# Reshaping an antibody against a DinB superfamily protein

Picture a histidine on a helix, among nonpolar side chains, acids and many arginines. That is the surface before us, on a DinB superfamily protein from Pseudonocardiales, or possibly one domain of it.

Here is the target: MGDDDVDLPEPPSAKAITALLREARSLSRRADKLSSTAAAVDDPTTQQLTAEACASMEQLVHHLMLLERQAQRGERSADRRR

And here is our starting antibody Fv: VH: QVQLQESGPGLVKPSETLSLTCTVSGGSVDSSDYYWGWIRQPPGKGLEWIGSIDSSDYTKYNPSLKSRVTISVDTSKNQFSLKMNSMTAADTAVYYCARIDFDLYKGTRLELILYFDYWGQGTLVTVSS VL: QSALTQPPSVSGAPGQRVAISCTGSSANTGEIEPVHWYQQLPRTAPKLLIYGGNIRPSGVPDRFSGSQSGTSASLVITGLQPEDEADYFCQSYDPSARAQVFGTGTKVTVL

The predicted pose of the binder on its target:
């Protein structure tokens, strides 16, 4: 299918970013659940590594939210030039 | 402009559950651009963050309250809600709902920041003994 | 309780400058997390004044400014006016508490 081929370098669309954001949110929720389970493991290294994983997933979610916001604003600006 | 309005009972008996709803107008809780939060303020005292939620049920709670707090969102009604179990006199406070925006902060390193850009008027909840 | 300490009160005459400090306790770095400021007029909800240490949202007068360095942040009000009489709160993320925390609050009195 021609629509599935991405041959040209284009800025990411809001739709593509939204799809990635949905997956990132799912991963972040699983990391939070892992962190809650890790609290019962009496091992400081395990607790620290799971806390770092949660923080990284939160940062990814927030960054994708900002990227989606920027892409949506860019699309509206391009439409107005016509 | 987005507007937020708290609703719920002003009086709760000790040991019972507080249930508050925040109705959003001029904007959508189903937006991926914002979180929605609850904050409380005991009379004459400071502010305490309770927790936050987005339209995908992605929640964060203040660890000091997490065991008795549930925040939920109802996108069909454009609302989000707070339930807090086992209320005591120490929980008497004005309860605010708020919209949470976020950004990149470029300091000594890149950080994500969260801040409360629009607040409801607040509703006083008294827990009478 | 709160990890952010503010003076309980500051005062100034109309036209003067007042400054409000917000001091955090960071266990590891000694650096305060990015700070946001809120104004709470009597019997009203807080209102965002400054975010990200120094950014003013649209509609906030330029006599309000913020800065931060090391373990503390500061809100400065120049050209103090009677309507600035309010409580002011700082807020930031506290990594050790894993929570958003607010400062202890500062009452500004206009003489």
């Amino acid at each position: 299918m021609g629509d599935d081929d991405v041959d040209l370098p284009e800025p990411p669309s809001a739709k593509a970013i939204t799809a990635l954001l949905r997956e990132a949110r799912s991963l972040s929720r699983r990391a939070d659940k892992l962190s809650s389970t890790a609290a019962a493991v009496d091992d400081p290294t395990t607790q620290q590594l799971t806390a770092e994983a949660c923080a990284s997933m939160e940062q990814l979610v927030h960054h994708l939210m900002l990227l989606e916001r920027q892409a949506q604003r860019g699309e509206r600006s391009a439409d107005r030039r016509r | 402009q987005v507007q937020l309005q708290e609703s719920g009972p002003g009086l709760v008996k000790p040991s019972e559950t507080l249930s508050l709803t925040c109705t959003v107008s001029g904007g959508s809780v189903d937006s991926s651009d914002y979180y929605w939060g609850w904050i409380r303020q005991p009379p004459g005292k400071g502010l305490e963050w309770i927790g936050s939620i987005d339209s995908s049920d992605y929640t964060k709670y203040n660890p000091s309250l997490k065991s008795r707090v549930t925040i939920s969102v109802d996108t069909s009604k454009n609302q989000f809600s707070l339930k807090m179990n086992s209320m005591t006199a120490a929980d008497t406070a004005v309860y605010y709902c708020a919209r949470i925006d976020f950004d990149l902060y470029k300091g000594t390193r890149l950080e994500l920041i969260l801040y409360f850009d629009y607040w409801g008027q607040g509703t006083l909840v008294t827990v009478s003994s | 309780q709160s990890a952010l300490t503010q003076p309980p009160s500051v005062s100034g005459a109309p036209g003067q400058r007042v400054a409000i400090s917000c001091t955090g306790s960071s266990a590891n770095t000694g650096e305060i997390e990015p700070v946001h400021w809120y104004q709470q007029l009597p019997r009203t909800a807080p209102k965002l004044l400054i975010y990200g240490g120094n950014i003013r949202p649209s509609g906030v007068p330029d006599r309000f400014s913020g800065s931060q360095s090391g373990t503390s942040a500061s809100l400065v009000i120049t050209g103090l006016q009677p309507e600035d009489e309010a409580d002011y709160f700082c807020q930031s993320y506290d990594p050790s508490a894993r929570a958003q925390v607010f400062g202890t609050g500062t009452k500004v009195t206009v003489l």

Every structure and binding change you will meet is a computed prediction, not an observation. Numbering runs sequentially along each chain. Antibody residues carry VH or VL, and all others belong to the target. We compare each mutant with the parent sequence, the best design so far, which at the outset has no reliable binding pose.

## VH Y58R

We begin in CDR-H2, replacing an aromatic ring with a positive charge. The mutant's predicted affinity is about the same. Neither version docks convincingly, so we have no contacts to read, and the parent stays.

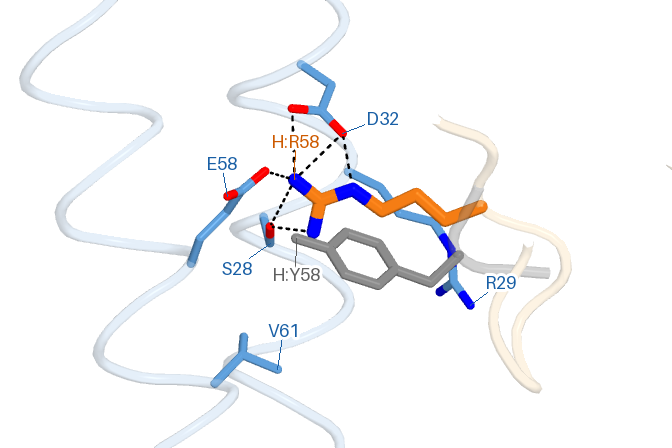
VH Y58R with target Ser28, Arg29 and Asp32; close-ups show the old side chain gray, the new orange and target residues blue. Only one of the repeated predictions is pictured each time, with dashes for its possible hydrogen bonds; a bond that most other predictions lack is treated as absent in the text.

## VH S32D and D54W

Now CDR-H1 gains an acid while CDR-H2 trades one for tryptophan. The pair is instructive because it hardly moves predicted binding. The pose remains uncertain, and we keep neither.

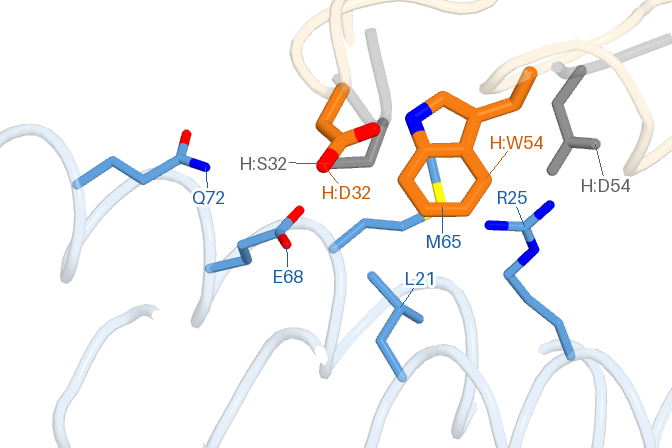
VH S32D and D54W with target Arg25, Glu68 and Gln72.

## VH D33Q

Here a CDR-H1 aspartate, with no assignable partner, becomes neutral glutamine. Modelled engagement is comparable to the parent's. Still lacking a pose, we set it aside.

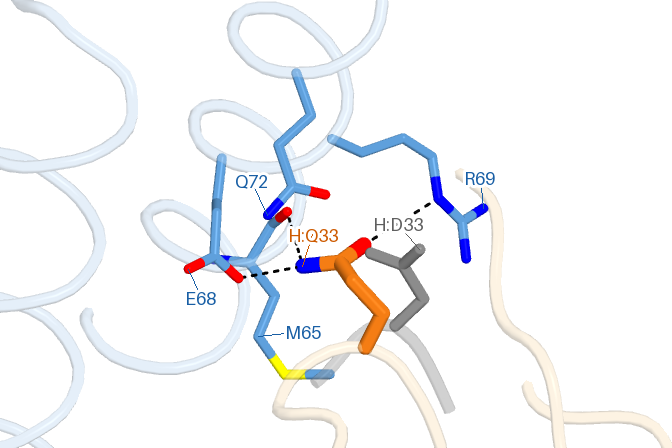
VH D33Q with target Glu68, Arg69 and Gln72.

## VH Y34K

Next door, tyrosine becomes lysine. Mutant against parent, the prediction reads: equivalent. Again there is no interface to interpret, and the parent stands.

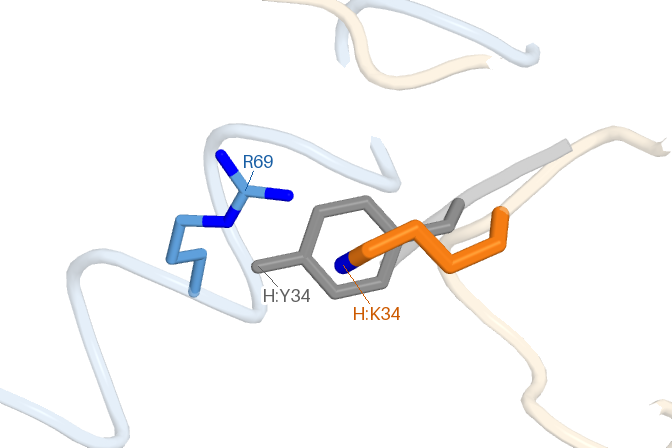
VH Y34K with target Arg69.

## VH Y35T

The following tyrosine, likewise unplaced, shrinks to threonine. With this change, the antibody's hold is expected to tighten. A pose emerges in which VH Thr35 only grazes target Met65, so the benefit may come from removing an obstructive ring. This is our new parent.

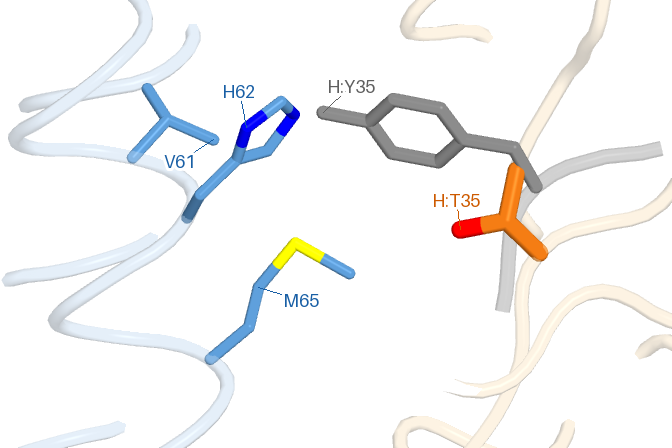
VH Y35T with target Val61, His62 and Met65.

## VH D57G and VL P95N

VH Asp57 brushes target Arg29, while VL Pro95 in CDR-L3 has no lasting partner. With glycine and asparagine there, predicted affinity increases.

Neither newcomer makes a steady contact, but CDR-H3 does: VH Leu104 meets His63, VH Leu112 meets Glu58, and the VH Leu110 backbone hydrogen-bonds to Gln59. The VH Ser56 backbone bond to Arg29 and the VL Arg98 salt bridge to Glu58 disappear. Altered loop flexibility may reseat the antibody, though we cannot credit either change alone. Both carry forward.

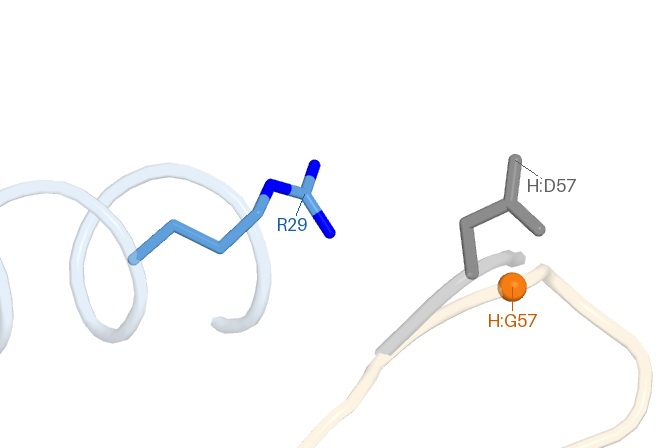
VH D57G with target Arg29.

## VH S32V, Y58D and L112N

VH Ser32 hydrogen-bonds to target Gln72. VH Tyr58 lies against Arg25, Ser28 and Val61, also bonding to Ser28, and VH Leu112 rests on Glu58 and His62. This trio merits attention because it severely impairs predicted binding. No dependable pose survives. Lost packing or hydrogen bonds could be responsible, and we keep the parent.

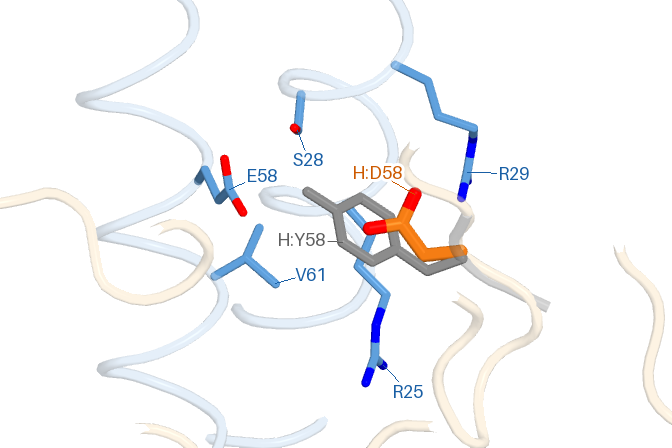
VH Y58D, laid onto the parent's pose, with target Arg25, Ser28 and Val61.

## VH L114I

In CDR-H3, VH Leu114 leans on target His62, and we move its branch point. Computed engagement improves over the parent. Isoleucine keeps that contact, and VH Leu112 now reaches Gln59. Perhaps the beta-branched side chain steadies the loop while staying nonpolar. We adopt it.

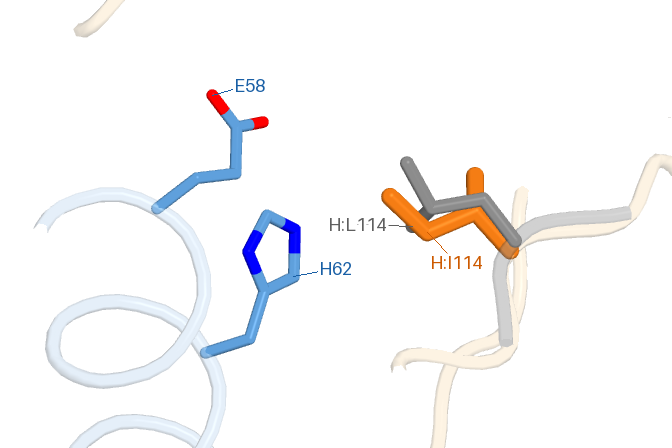
VH L114I with target Glu58 and His62.

## VH Y58D and I114N

VH Tyr58 now covers target Arg25, Ser28, Arg29 and Val61, with its Ser28 hydrogen bond, and VH Ile114 sits on His62. Against the parent, the predicted verdict is far worse. The pose dissolves, plausibly because small polar groups cannot replace these packing surfaces. We cannot divide the blame, and we discard both.

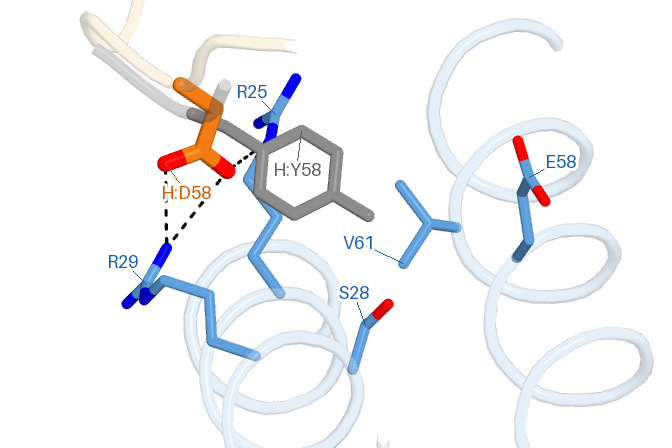
VH Y58D with target Arg25, Ser28, Arg29 and Val61.

## VH D54N, VH Y105K and VL G53S

VH Asp54 forms a salt bridge with target Arg25, whereas VH Tyr105 and VL Gly53 have no steady partners. Given all three changes, the modelled grip tightens.

VH Asn54 only skims Arg25, and the other two still make no lasting contact. VH Asp33 switches its salt bridge from Arg69 to Arg76, VH Leu110 packs against Gln59, and VL Tyr93 meets Glu58. Meanwhile, VH Ser56 loses its bond to Arg25, and VH Tyr58 its packing against Ser28. The gain may reflect this overall resettling, and all three enter the parent.

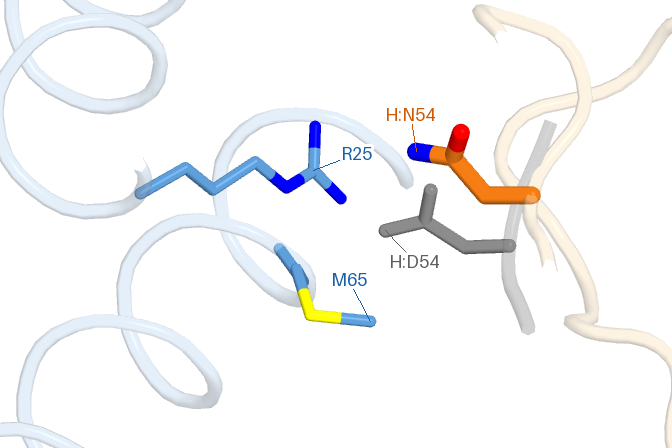
VH D54N with target Arg25 and Met65.

## VH L112N

Now we change only VH Leu112, which rests on target His62. Predicted affinity decreases sharply, and the pose is lost. Asparagine is similar in size but polar, suggesting that His62 favors a nonpolar neighbor here. This change could also have been enough to sink the earlier triple mutant. Leucine stays.

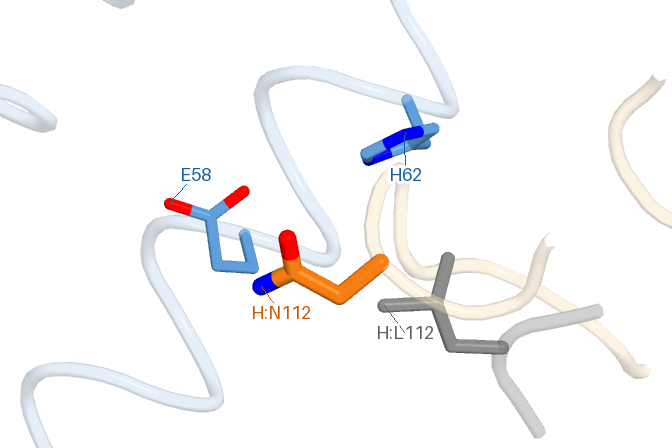
VH L112N, laid onto the parent's pose, with target Glu58 and His62.

## VL R98H

VL Arg98 forms salt bridges with target Asp32 and Glu58, hydrogen-bonds to Ser28 and the Cys54 backbone, and packs against residues including Ala31 and Cys54. Histidine is informative because it weakens predicted binding. It touches Cys54 and bonds to Ser35, but being shorter and mostly neutral, it apparently cannot span the two acids. We retain arginine.

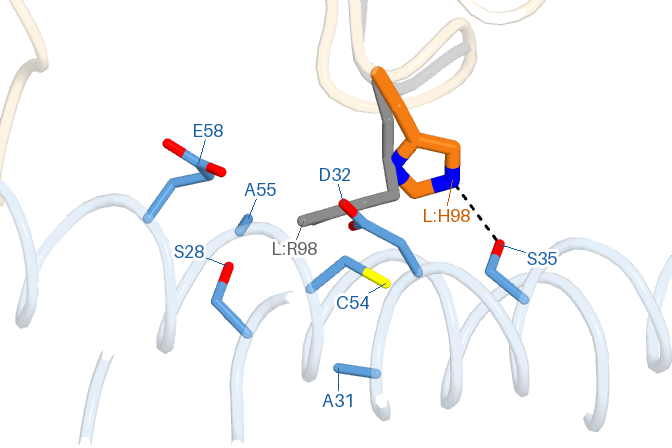
VL R98H with target Asp32, Ser35, Cys54 and Glu58.

## VH L110I

VH Leu110 holds target Gln59 through packing and a backbone hydrogen bond. With isoleucine, modelled engagement is comparable. Both interactions persist amid some shuffling of nearby CDR-H3 contacts, as you might expect when the backbone supplies the bond and the side chain stays similar. The parent is unchanged.

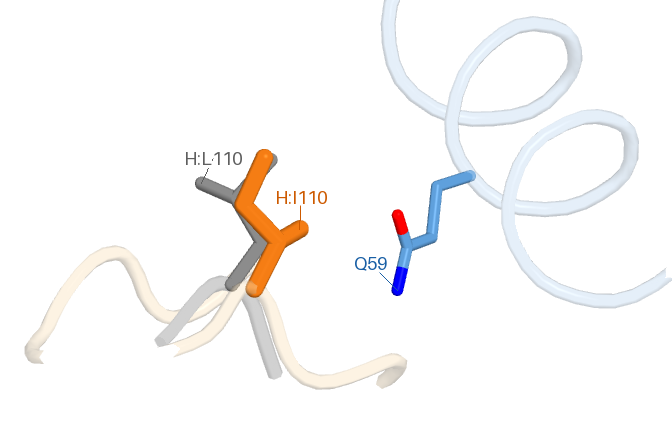
VH L110I with target Gln59.

## VH D33P

VH Asp33 now pairs with target Arg73 and Arg76, and its backbone hydrogen-bonds to Arg69. For proline versus the parent, the calculation says far worse. Proline merely rests against Arg69. It has neither a charge nor a backbone NH, which probably explains the loss, and we drop it.

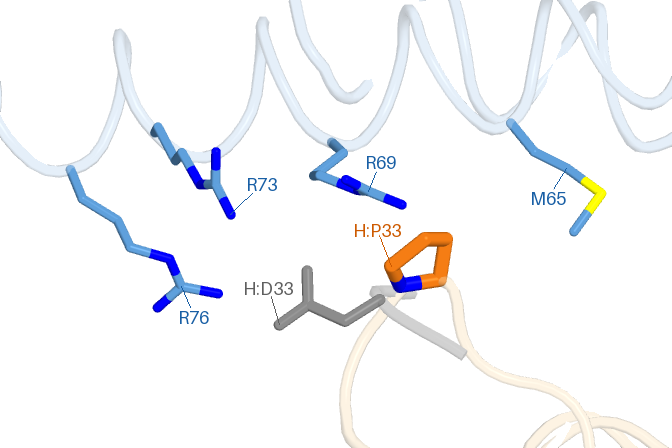
VH D33P with target Arg69, Arg73 and Arg76.

## VH D33N and F102Y

We neutralize that same aspartate and add a hydroxyl to VH Phe102, which nestles among target His62, Met65, Leu66 and Arg69. With both present, the hold is predicted to loosen greatly.

VH Asn33 keeps the backbone bond and hydrogen-bonds to Arg73, but both salt bridges vanish, as does one between VH Lys60 and Asp32. VH Tyr102 keeps its packing and adds a backbone bond to Arg69. Lost charge is a plausible cause, though the hydroxyl may contribute. Glutamine at VH position 33 made little difference earlier, but that parent had no reliable pose to lose. We keep neither change.

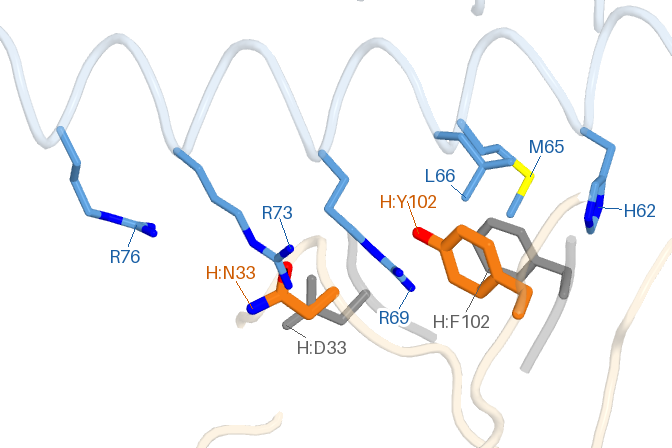
VH D33N and F102Y with target His62, Met65, Arg69, Arg73 and Arg76.

## VH S32Y, VH L112Y and VL N95L

VH Ser32 touches target Glu68 and bonds to Gln72, VH Leu112 contacts His62, and VL Asn95 contacts Ala55. The mutant's predicted affinity falls steeply.

Yet the new side chains touch more. VH Tyr112 spreads over Gln59, His62, His63 and Leu66, bonding to His63, and VL Leu95 extends to Glu58 and Gln59. VH Tyr32 packs against Gln72 without the hydrogen bond, while VH Leu104 loses Gln59 and His63, and VH Lys60 loses Asp32. Extra bulk may displace better interactions, though no single change is isolated. The parent stays.

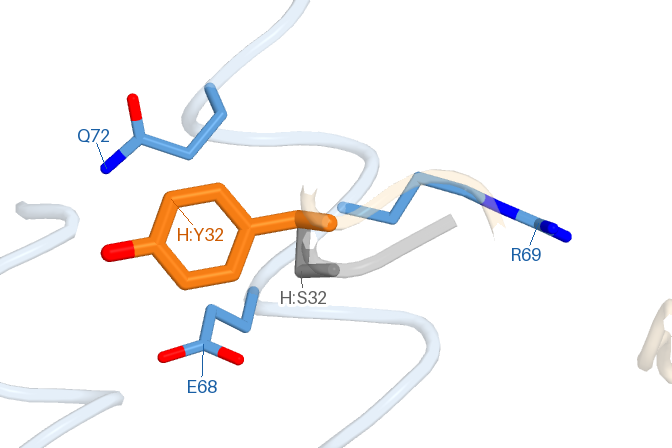
VH S32Y with target Glu68, Arg69 and Gln72.

## What this target wants

Our best design combines VH Y35T, D54N, D57G, Y105K and L114I with VL G53S and P95N. It is predicted to bind far better than the start, with moderate confidence in its interface.

Here is its sequence: VH: QVQLQESGPGLVKPSETLSLTCTVSGGSVDSSDYTWGWIRQPPGKGLEWIGSINSSGYTKYNPSLKSRVTISVDTSKNQFSLKMNSMTAADTAVYYCARIDFDLKKGTRLELIIYFDYWGQGTLVTVSS VL: QSALTQPPSVSGAPGQRVAISCTGSSANTGEIEPVHWYQQLPRTAPKLLIYGSNIRPSGVPDRFSGSQSGTSASLVITGLQPEDEADYFCQSYDNSARAQVFGTGTKVTVL

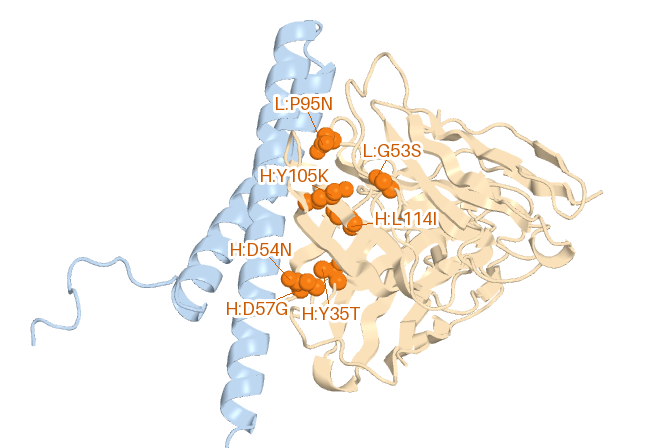
The final complex, with the target pale blue, the antibody pale orange and side chains that differ from the start as orange spheres.

The predictions favor a nonpolar center with matched charges on either side. Around target His62, that means VH Phe102, Leu112 and Ile114, with VH Leu104 on Gln59 and His63, and leucine or isoleucine at VH position 110. Target Asp32 and Glu58 suit long positive side chains, VL Arg98 and VH Lys60. The arginines suit acids: VH Asp33 for Arg73 and Arg76, and VH Asp101 for Arg69.

At the edges, the models favor keeping VH Tyr58 against Arg25 and Arg29 and VH Ser32 bonded to Gln72, although the evidence for both comes from combined changes. They prefer threonine to tyrosine at VH position 35. They argue against small polar replacements beside His62, against removing the charge at VH position 33 or VL position 98, and against adding bulk merely to touch more of the target.